A tryptophan following two glycines in a loop is the most distinctive residue of this site on protein UPS2 from Botryosphaeriaceae. The binder is a three-helix miniprotein of 65 residues.

Target: MKIFSTSHDFNYSWDEVSVNNWRKYCPWNEKTPHVIAVDTISRHVDPTTGILRTERLITCKQSAPKWLASFLGGQEVSHVYETSYVDPKSKKVTMTSVNMTWSDLLSVRETVVYKPSAAAPHAKTTFEQNAQIVALCGGWQKVKNSIEQFTVERFQQNATRGREGFEMVLEMSRRAFAQERELRKMHTAKI

Starting binder: GYDEEEVMELYLEWLIIERRIKRGEDTPEDRARRRQLRARLEVIFEYYEDDPGKLAQIIGSPFFQ

Predicted starting complex, target first:
């Protein structure tokens, strides 16, 4: 078993982060350019707590050679199941993902948390990412260790890309909001 | 060294047979093939013993892109 853990502070409020997180119709797009579909299975707000629970199925295109795809049963896509909770009272977003494709060969469980930064809760958001990687077959401990290590290294590379891509989304959103506010001021002044 | 596509093909065939065994769907032919694959993969994995990064690259690439 290998564990990947990272933490990062965004210089954006939790409100900005949580709103833009929902505007990503393809949350894997910044980590894997092969995300081709995101389907919402369910979305429900608990009327007592106000907590929003969302289930999504994420479909990724595999870049495997044709001969390899035939061994895998001819599938050219992989599936990831995601459950998320948005708690507006505690200002916490929790997202848990598991691979559905090849889940009896390799298990990857990822948890992402967005919460206000302890140091600057109105201006910054803490991102925490944890992944558990287990090779479930192979018969050789060295091979299992190698698969797990390869997967951890890919997560580290993708985590950096994902944070950079989300930073760009947040900046674009902030600029768009500022531009919209200026246009509304011009319209109101004209009236 | 070894042909990387052949190594990956052998390992994936092994994994497919292991899945059938776990599900109780295996045949005597599967078990015989498993023994052949095990013998061959032992030699291959011993060859890569001092280069685990290369082995991980060959074996791990089908799972994530």
């Amino acid at each position: 078993m290998k564990i990947f853990s990272t933490s990062h502070d965004f210089n954006y409020s939790w409100d900005e982060v949580s709103v833009n997180n929902w505007r990503k119709y393809c949350p894997w797009n910044e980590k894997t350019p092969h995300v081709i579909a995101v389907d919402t299975i369910s979305r429900h707000v608990d009327p007592t707590t106000g907590i929003l629970r969302t289930e999504r199925l994420i479909t990724c295109k595999q870049s495997a050679p044709k001969w390899l795809a035939s061994f895998l049963g001819g599938q050219e896509v992989s599936h990831v199941y995601e459950t998320s909770y948005v708690d507006p009272k505690s200002k916490k977003v929790t997202m848990t993902s598991v691979n559905m494709t090849w889940s009896d060969l390799l298990s990857v469980r990822e948890t992402v948390v967005y919460k206000p930064s302890a140091a600057a809760p109105h201006a910054k958001t803490t991102f925490e990412q944890n992944a558990q990687i287990v090779a479930l077959c192979g018969g050789w401990q060295k091979v299992k260790n190698s698969i797990e290590q390869f997967t951890v290294e890919r997560f580290q590379q993708n985590a950096t890309r994902g944070r950079e891509g989300f930073e760009m989304v947040l900046e674009m959103s902030r600029r768009a909001f500022a531009q919209e506010r200026e246009l509304r001021k011009m319209h109101t002044a004209k009236i | 060294g070894y042909d990387e596509e052949e190594v990956m093909e052998l390992y994936l065939e092994w994994l497919i047979i292991e899945r059938r065994i776990k599900r109780g769907e295996d045949t005597p032919e599967d078990r015989a093939r498993r023994r052949q694959l095990r013998a061959r993969l032992e030699v291959i994995f011993e060859y890569y013993e001092d280069d685990p990064g290369k082995l991980a690259q060959i074996i791990g690439s089908p799972f994530f892109q």

All structures here are modelled, and every outcome is a prediction drawn from them, not a measurement. Each design mutates the best one so far, called the reference, and is compared with it.

## Design 1: A56G

Binder Ala56 sits in helix 3; its contacts are unknown because the starting binder cannot be placed reliably. With glycine, the design ranks higher and becomes the reference. Gly56 grazes target Ser146, Ile147 and Phe150, so removing the methyl may let the helix settle against them.

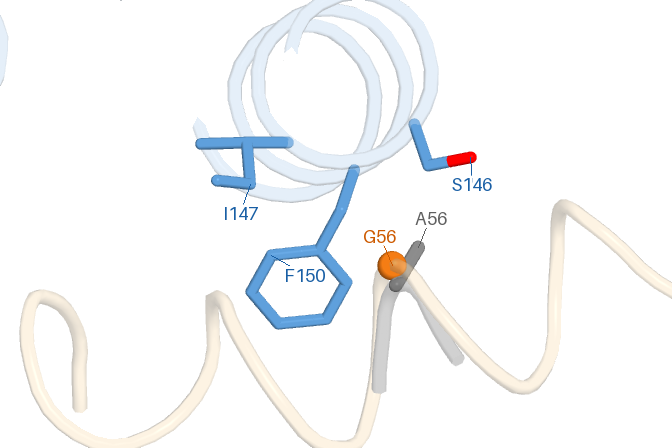
A56G beside target Ser146, Ile147 and Phe150, with the old residue gray, the new orange and the target's residues blue. The close-ups each come from a single predicted structure, whose polar contacts are dashed; the text follows the consensus of the predictions, so the two can differ.

## Design 2: R38Q

Arg38, in binder helix 2, lies against target Trp140. Glutamine ranks about the same and is not kept. It also rests on Trp140, suggesting that this contact needs no positive charge.

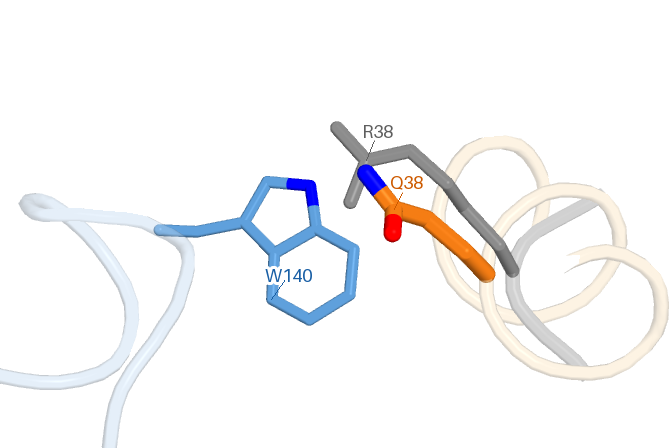
R38Q beside target Trp140.

## Design 3: Q57E

Gln57, in binder helix 3, touches target Phe150. The predicted effect is neutral, and the reference stands. Glu57 keeps the contact, probably because its shape is similar, and binder Arg19 now meets target Asp104.

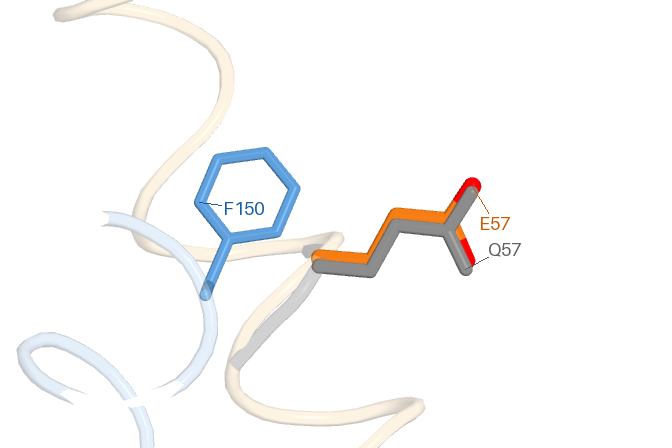
Q57E beside target Phe150.

## Design 4: E9R + P62I

Glu9, in binder helix 1, rests on target Trp67, while Pro62, in helix 3, skims target Ala64 and Leu68. The pair outperforms the reference in silico by a wide margin and is carried forward.

Arg9 stays on Trp67, and Ile62 lightly touches target Trp102. Binder Phe63 gains target Leu106 and Ile147, and binder Gln65 trades its packing against target Ser63 for a hydrogen bond between their backbones. Replacing proline may free the end of the helix to seat Phe63, though neither mutation is tested alone.

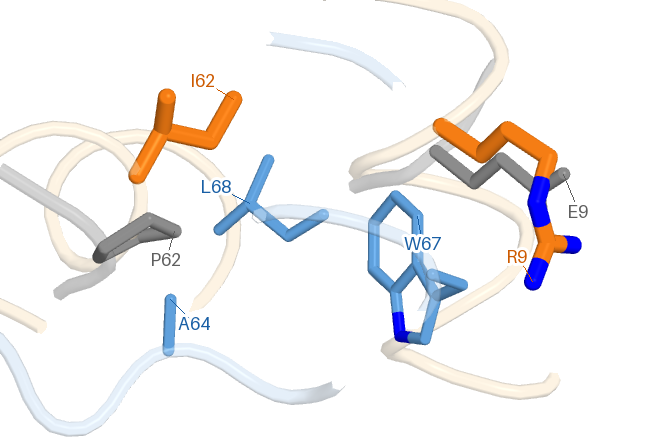
E9R + P62I with target Ala64, Trp67 and Leu68.

## Design 5: I59V

Ile59, in binder helix 3, contacts target Ile147. The valine design is predicted to bind better and becomes the reference. Val59 holds that contact, and binder Leu55 gains target Val143. The trimmed side chain may let its neighbours fit more closely.

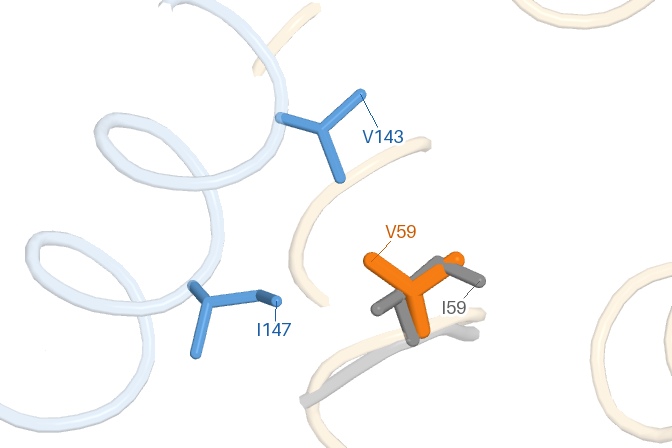
I59V with target Val143 and Ile147.

## Design 6: I16V + F64V

Ile16, in binder helix 1, meets target Phe71; Phe64, in the binder's tail, covers target Leu106, Phe150, Thr151 and Arg154. The ranking hardly moves, and neither mutation is kept. Val16 only brushes Phe71, and Val64 retains just Arg154. Binder Arg19 gains target Trp102, but the contacts do not explain why the losses cost so little.

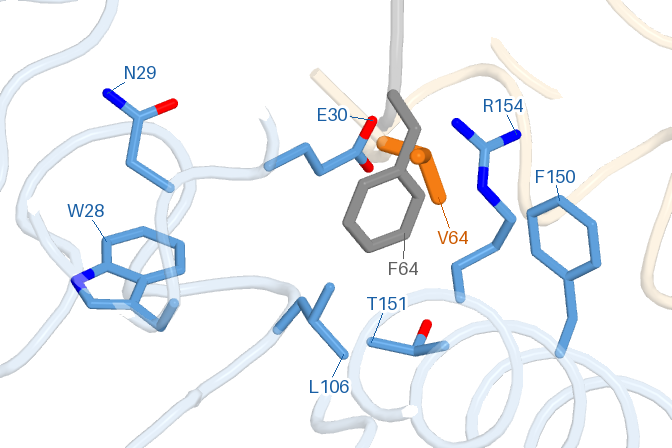
F64V with target residues including Leu106, Phe150, Thr151 and Arg154.

## Design 7: F63I

Phe63, in binder helix 3, nestles among target Trp102, Leu105, Leu106 and Ile147. Isoleucine ranks far lower, so phenylalanine stays. Ile63 reaches only Leu106, and binder Glu42 loses its hydrogen bond to target Trp140. Hydrophobicity alone seems insufficient: this pocket probably needs the ring's reach and breadth.

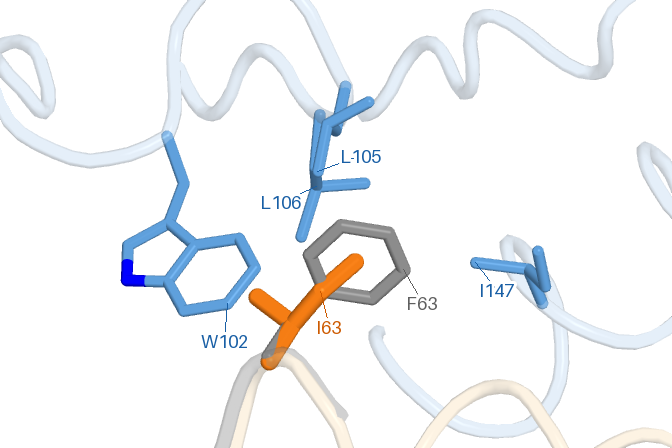
F63I among target Trp102, Leu105, Leu106 and Ile147.

## Design 8: L55Y

Leu55, in binder helix 3, lies against target Val143 and Ser146. The predicted effect is strongly negative, and the mutation is dropped. Tyr55 keeps only Val143, while contacts shift as far away as binder helix 1. The bulky, polar-tipped ring may push the binder out of position.

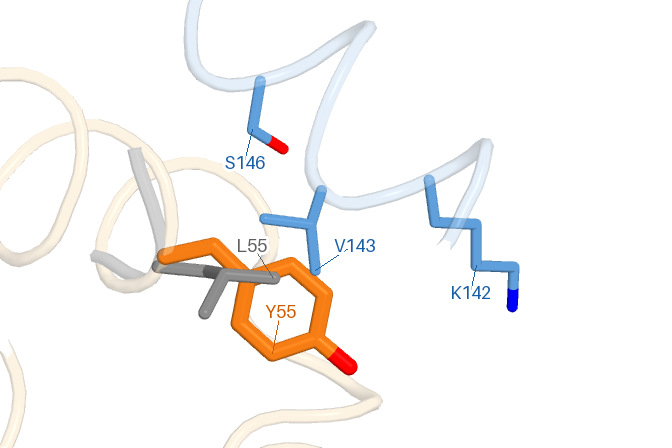
L55Y with target Lys142, Val143 and Ser146.

## Design 9: G56A + F63D

In binder helix 3, Gly56 skims target Ser146, Ile147 and Phe150, and Phe63 fills the pocket beside target Trp102. This design underperforms heavily in silico and is set aside.

The binder shifts on the target. Ala56 presses on Ser146, and Asp63 gives up the pocket for a backbone hydrogen bond with target Gln62. A carboxylate is costly to bury among hydrophobic groups, and design 1 favors glycine over alanine, so both mutations may contribute.

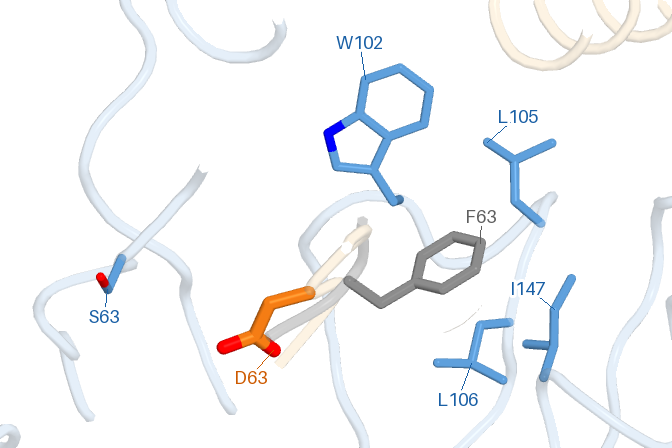
F63D with target Ser63, Trp102, Leu105, Leu106 and Ile147.

## Design 10: I16M + A39E

Binder Ile16 touches target Phe71, whereas Ala39, in binder helix 2, has no lasting target contact. The predicted effect is positive, and both mutations enter the reference. Met16 spans target Phe71 and Trp102, while Glu39 still has no steady partner. Methionine's flexible reach between aromatic rings is the likelier cause, but it is not isolated.

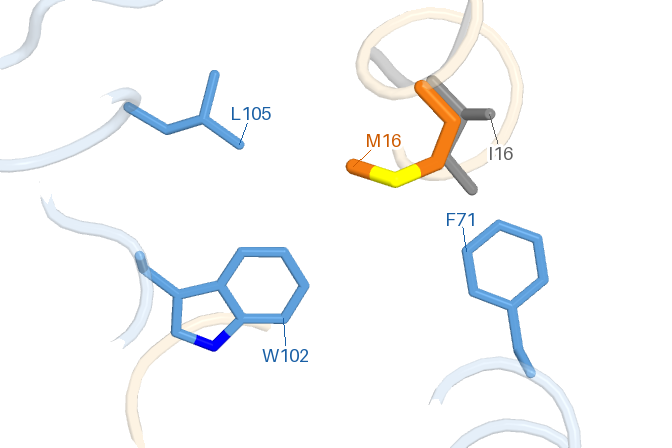
I16M with target Phe71, Trp102 and Leu105.

## Design 11: L41W

Leu41, in binder helix 2, rests against target Trp140. With tryptophan, the design is predicted to bind much worse and is discarded. Trp41 still meets Trp140, but binder Tyr11, Leu12 and Leu15 lose target Trp140, Trp102 and Leu105, respectively. The large ring probably displaces helix 1, outweighing a new salt bridge from binder Arg23 to target Asp104.

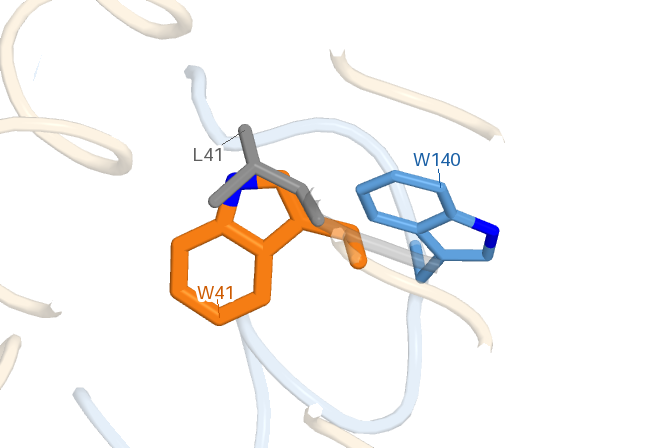
L41W beside target Trp140.

## Design 12: E5R + R19N

In binder helix 1, Glu5 touches and hydrogen-bonds to target Trp67, and Arg19 forms a salt bridge with target Asp104. The pair ranks lower and is not kept. Arg5 touches Trp67 without the hydrogen bond, and the short, neutral Asn19 scarcely reaches Asp104. Either lost polar interaction could be responsible, as could reduced packing elsewhere along the helix.

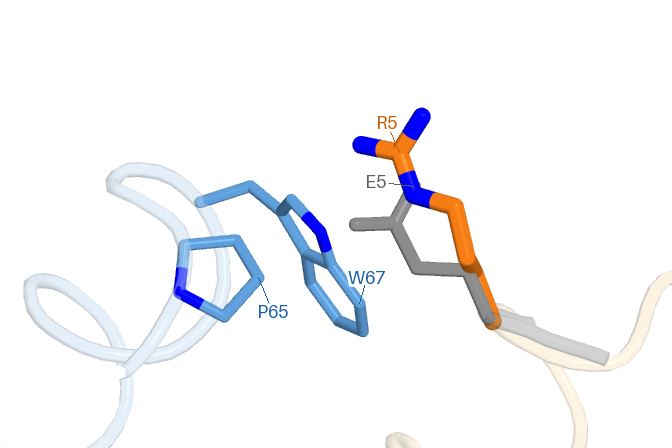
E5R with target Pro65 and Trp67.

## Design 13: Y11F + E42D

Tyr11, in binder helix 1, contacts target Trp140, Val143 and Ile147; Glu42, in helix 2, hydrogen-bonds to the same tryptophan. Predicted binding is essentially unchanged, so the reference stands. Both replacements preserve these contacts, and binder Arg38 adds a hydrogen bond to the backbone of target Gly139. The ring and carboxylate seem to matter more than the hydroxyl or the acid's length.

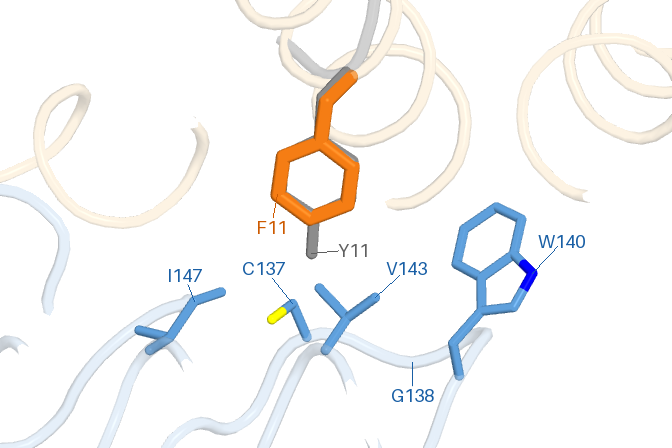
Y11F with target residues including Trp140, Val143 and Ile147.

## Design 14: E49D + V59L

Glu49, in a binder loop, forms a salt bridge with target Lys142, and binder Val59 touches target Ile147. The design ranks about level and is not adopted. Asp49 keeps the bridge. Leu59 adds target Val143, but binder Leu55 and Ile62 lose their packing, perhaps cancelling the gain. Since leucine is tolerated here while isoleucine trails valine, shape may matter more than size.

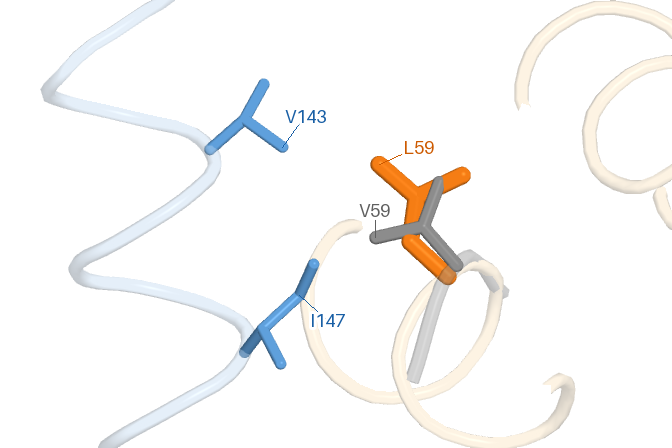
V59L with target Val143 and Ile147.

## Design 15: I62K

Ile62, in binder helix 3, lies against target Trp102. Lysine underperforms sharply in silico, and isoleucine stays. Lys62 meets target Pro65 instead, while binder Glu5 and Leu12 lose target Trp67 and Phe71. A charged side chain probably suits this hydrophobic patch poorly, unsettling helix 1 as well.

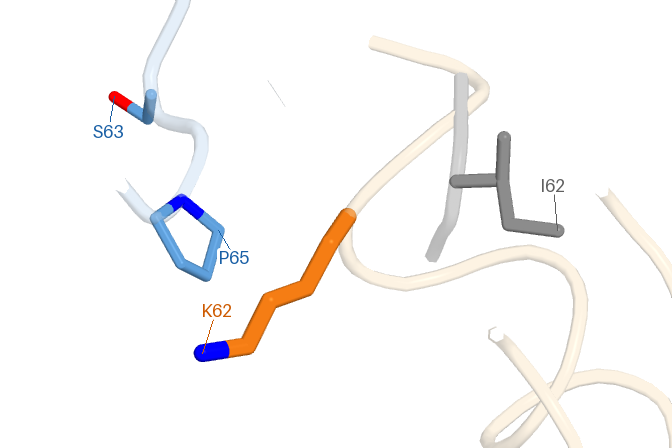
I62K near target Ser63 and Pro65, with the old binder laid onto the new pose.

## What the target wants

The overall best is design 10, which ranks far above the start and has a confidently predicted interface. It carries E9R + I16M + A39E + A56G + I59V + P62I.

Final binder: GYDEEEVMRLYLEWLMIERRIKRGEDTPEDRARRRQLRERLEVIFEYYEDDPGKLGQIVGSIFFQ

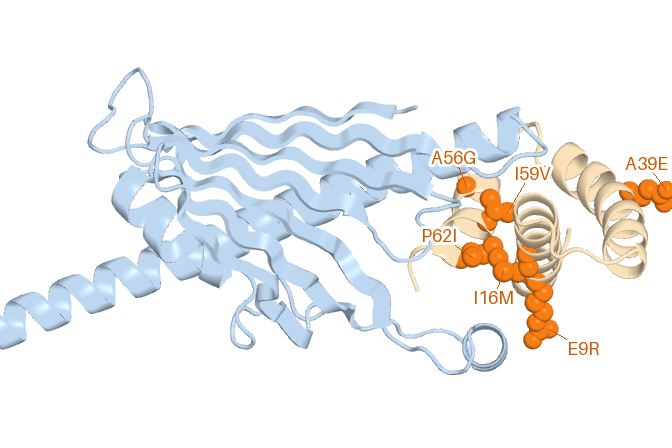
The final complex, with the target pale blue, the binder pale orange and side chains that differ from the start as orange spheres.

The predictions favor closely fitted hydrophobic packing from binder helix 3. Phe63 fills the pocket of target Trp102, Leu105, Leu106 and Ile147, with nonpolar Ile62 beside it. Against the target helix bearing Val143 and Ile147, they favor leucine at binder position 55, glycine at 56 and valine, or perhaps leucine, at 59.

Around target Trp140, the favored designs have an aromatic ring at binder position 11, leucine at 41 and an acid at 42. Paired mutations give more tentative support to binder Met16 between target Phe71 and Trp102, and to binder Glu5 and Arg19 as partners for target Trp67 and Asp104. Binder positions 38, 49, 57 and 64 tolerate the replacements tried.

The predictions disfavor large aromatics at binder positions 41 and 55, lysine at 62, and loss of the ring at 63.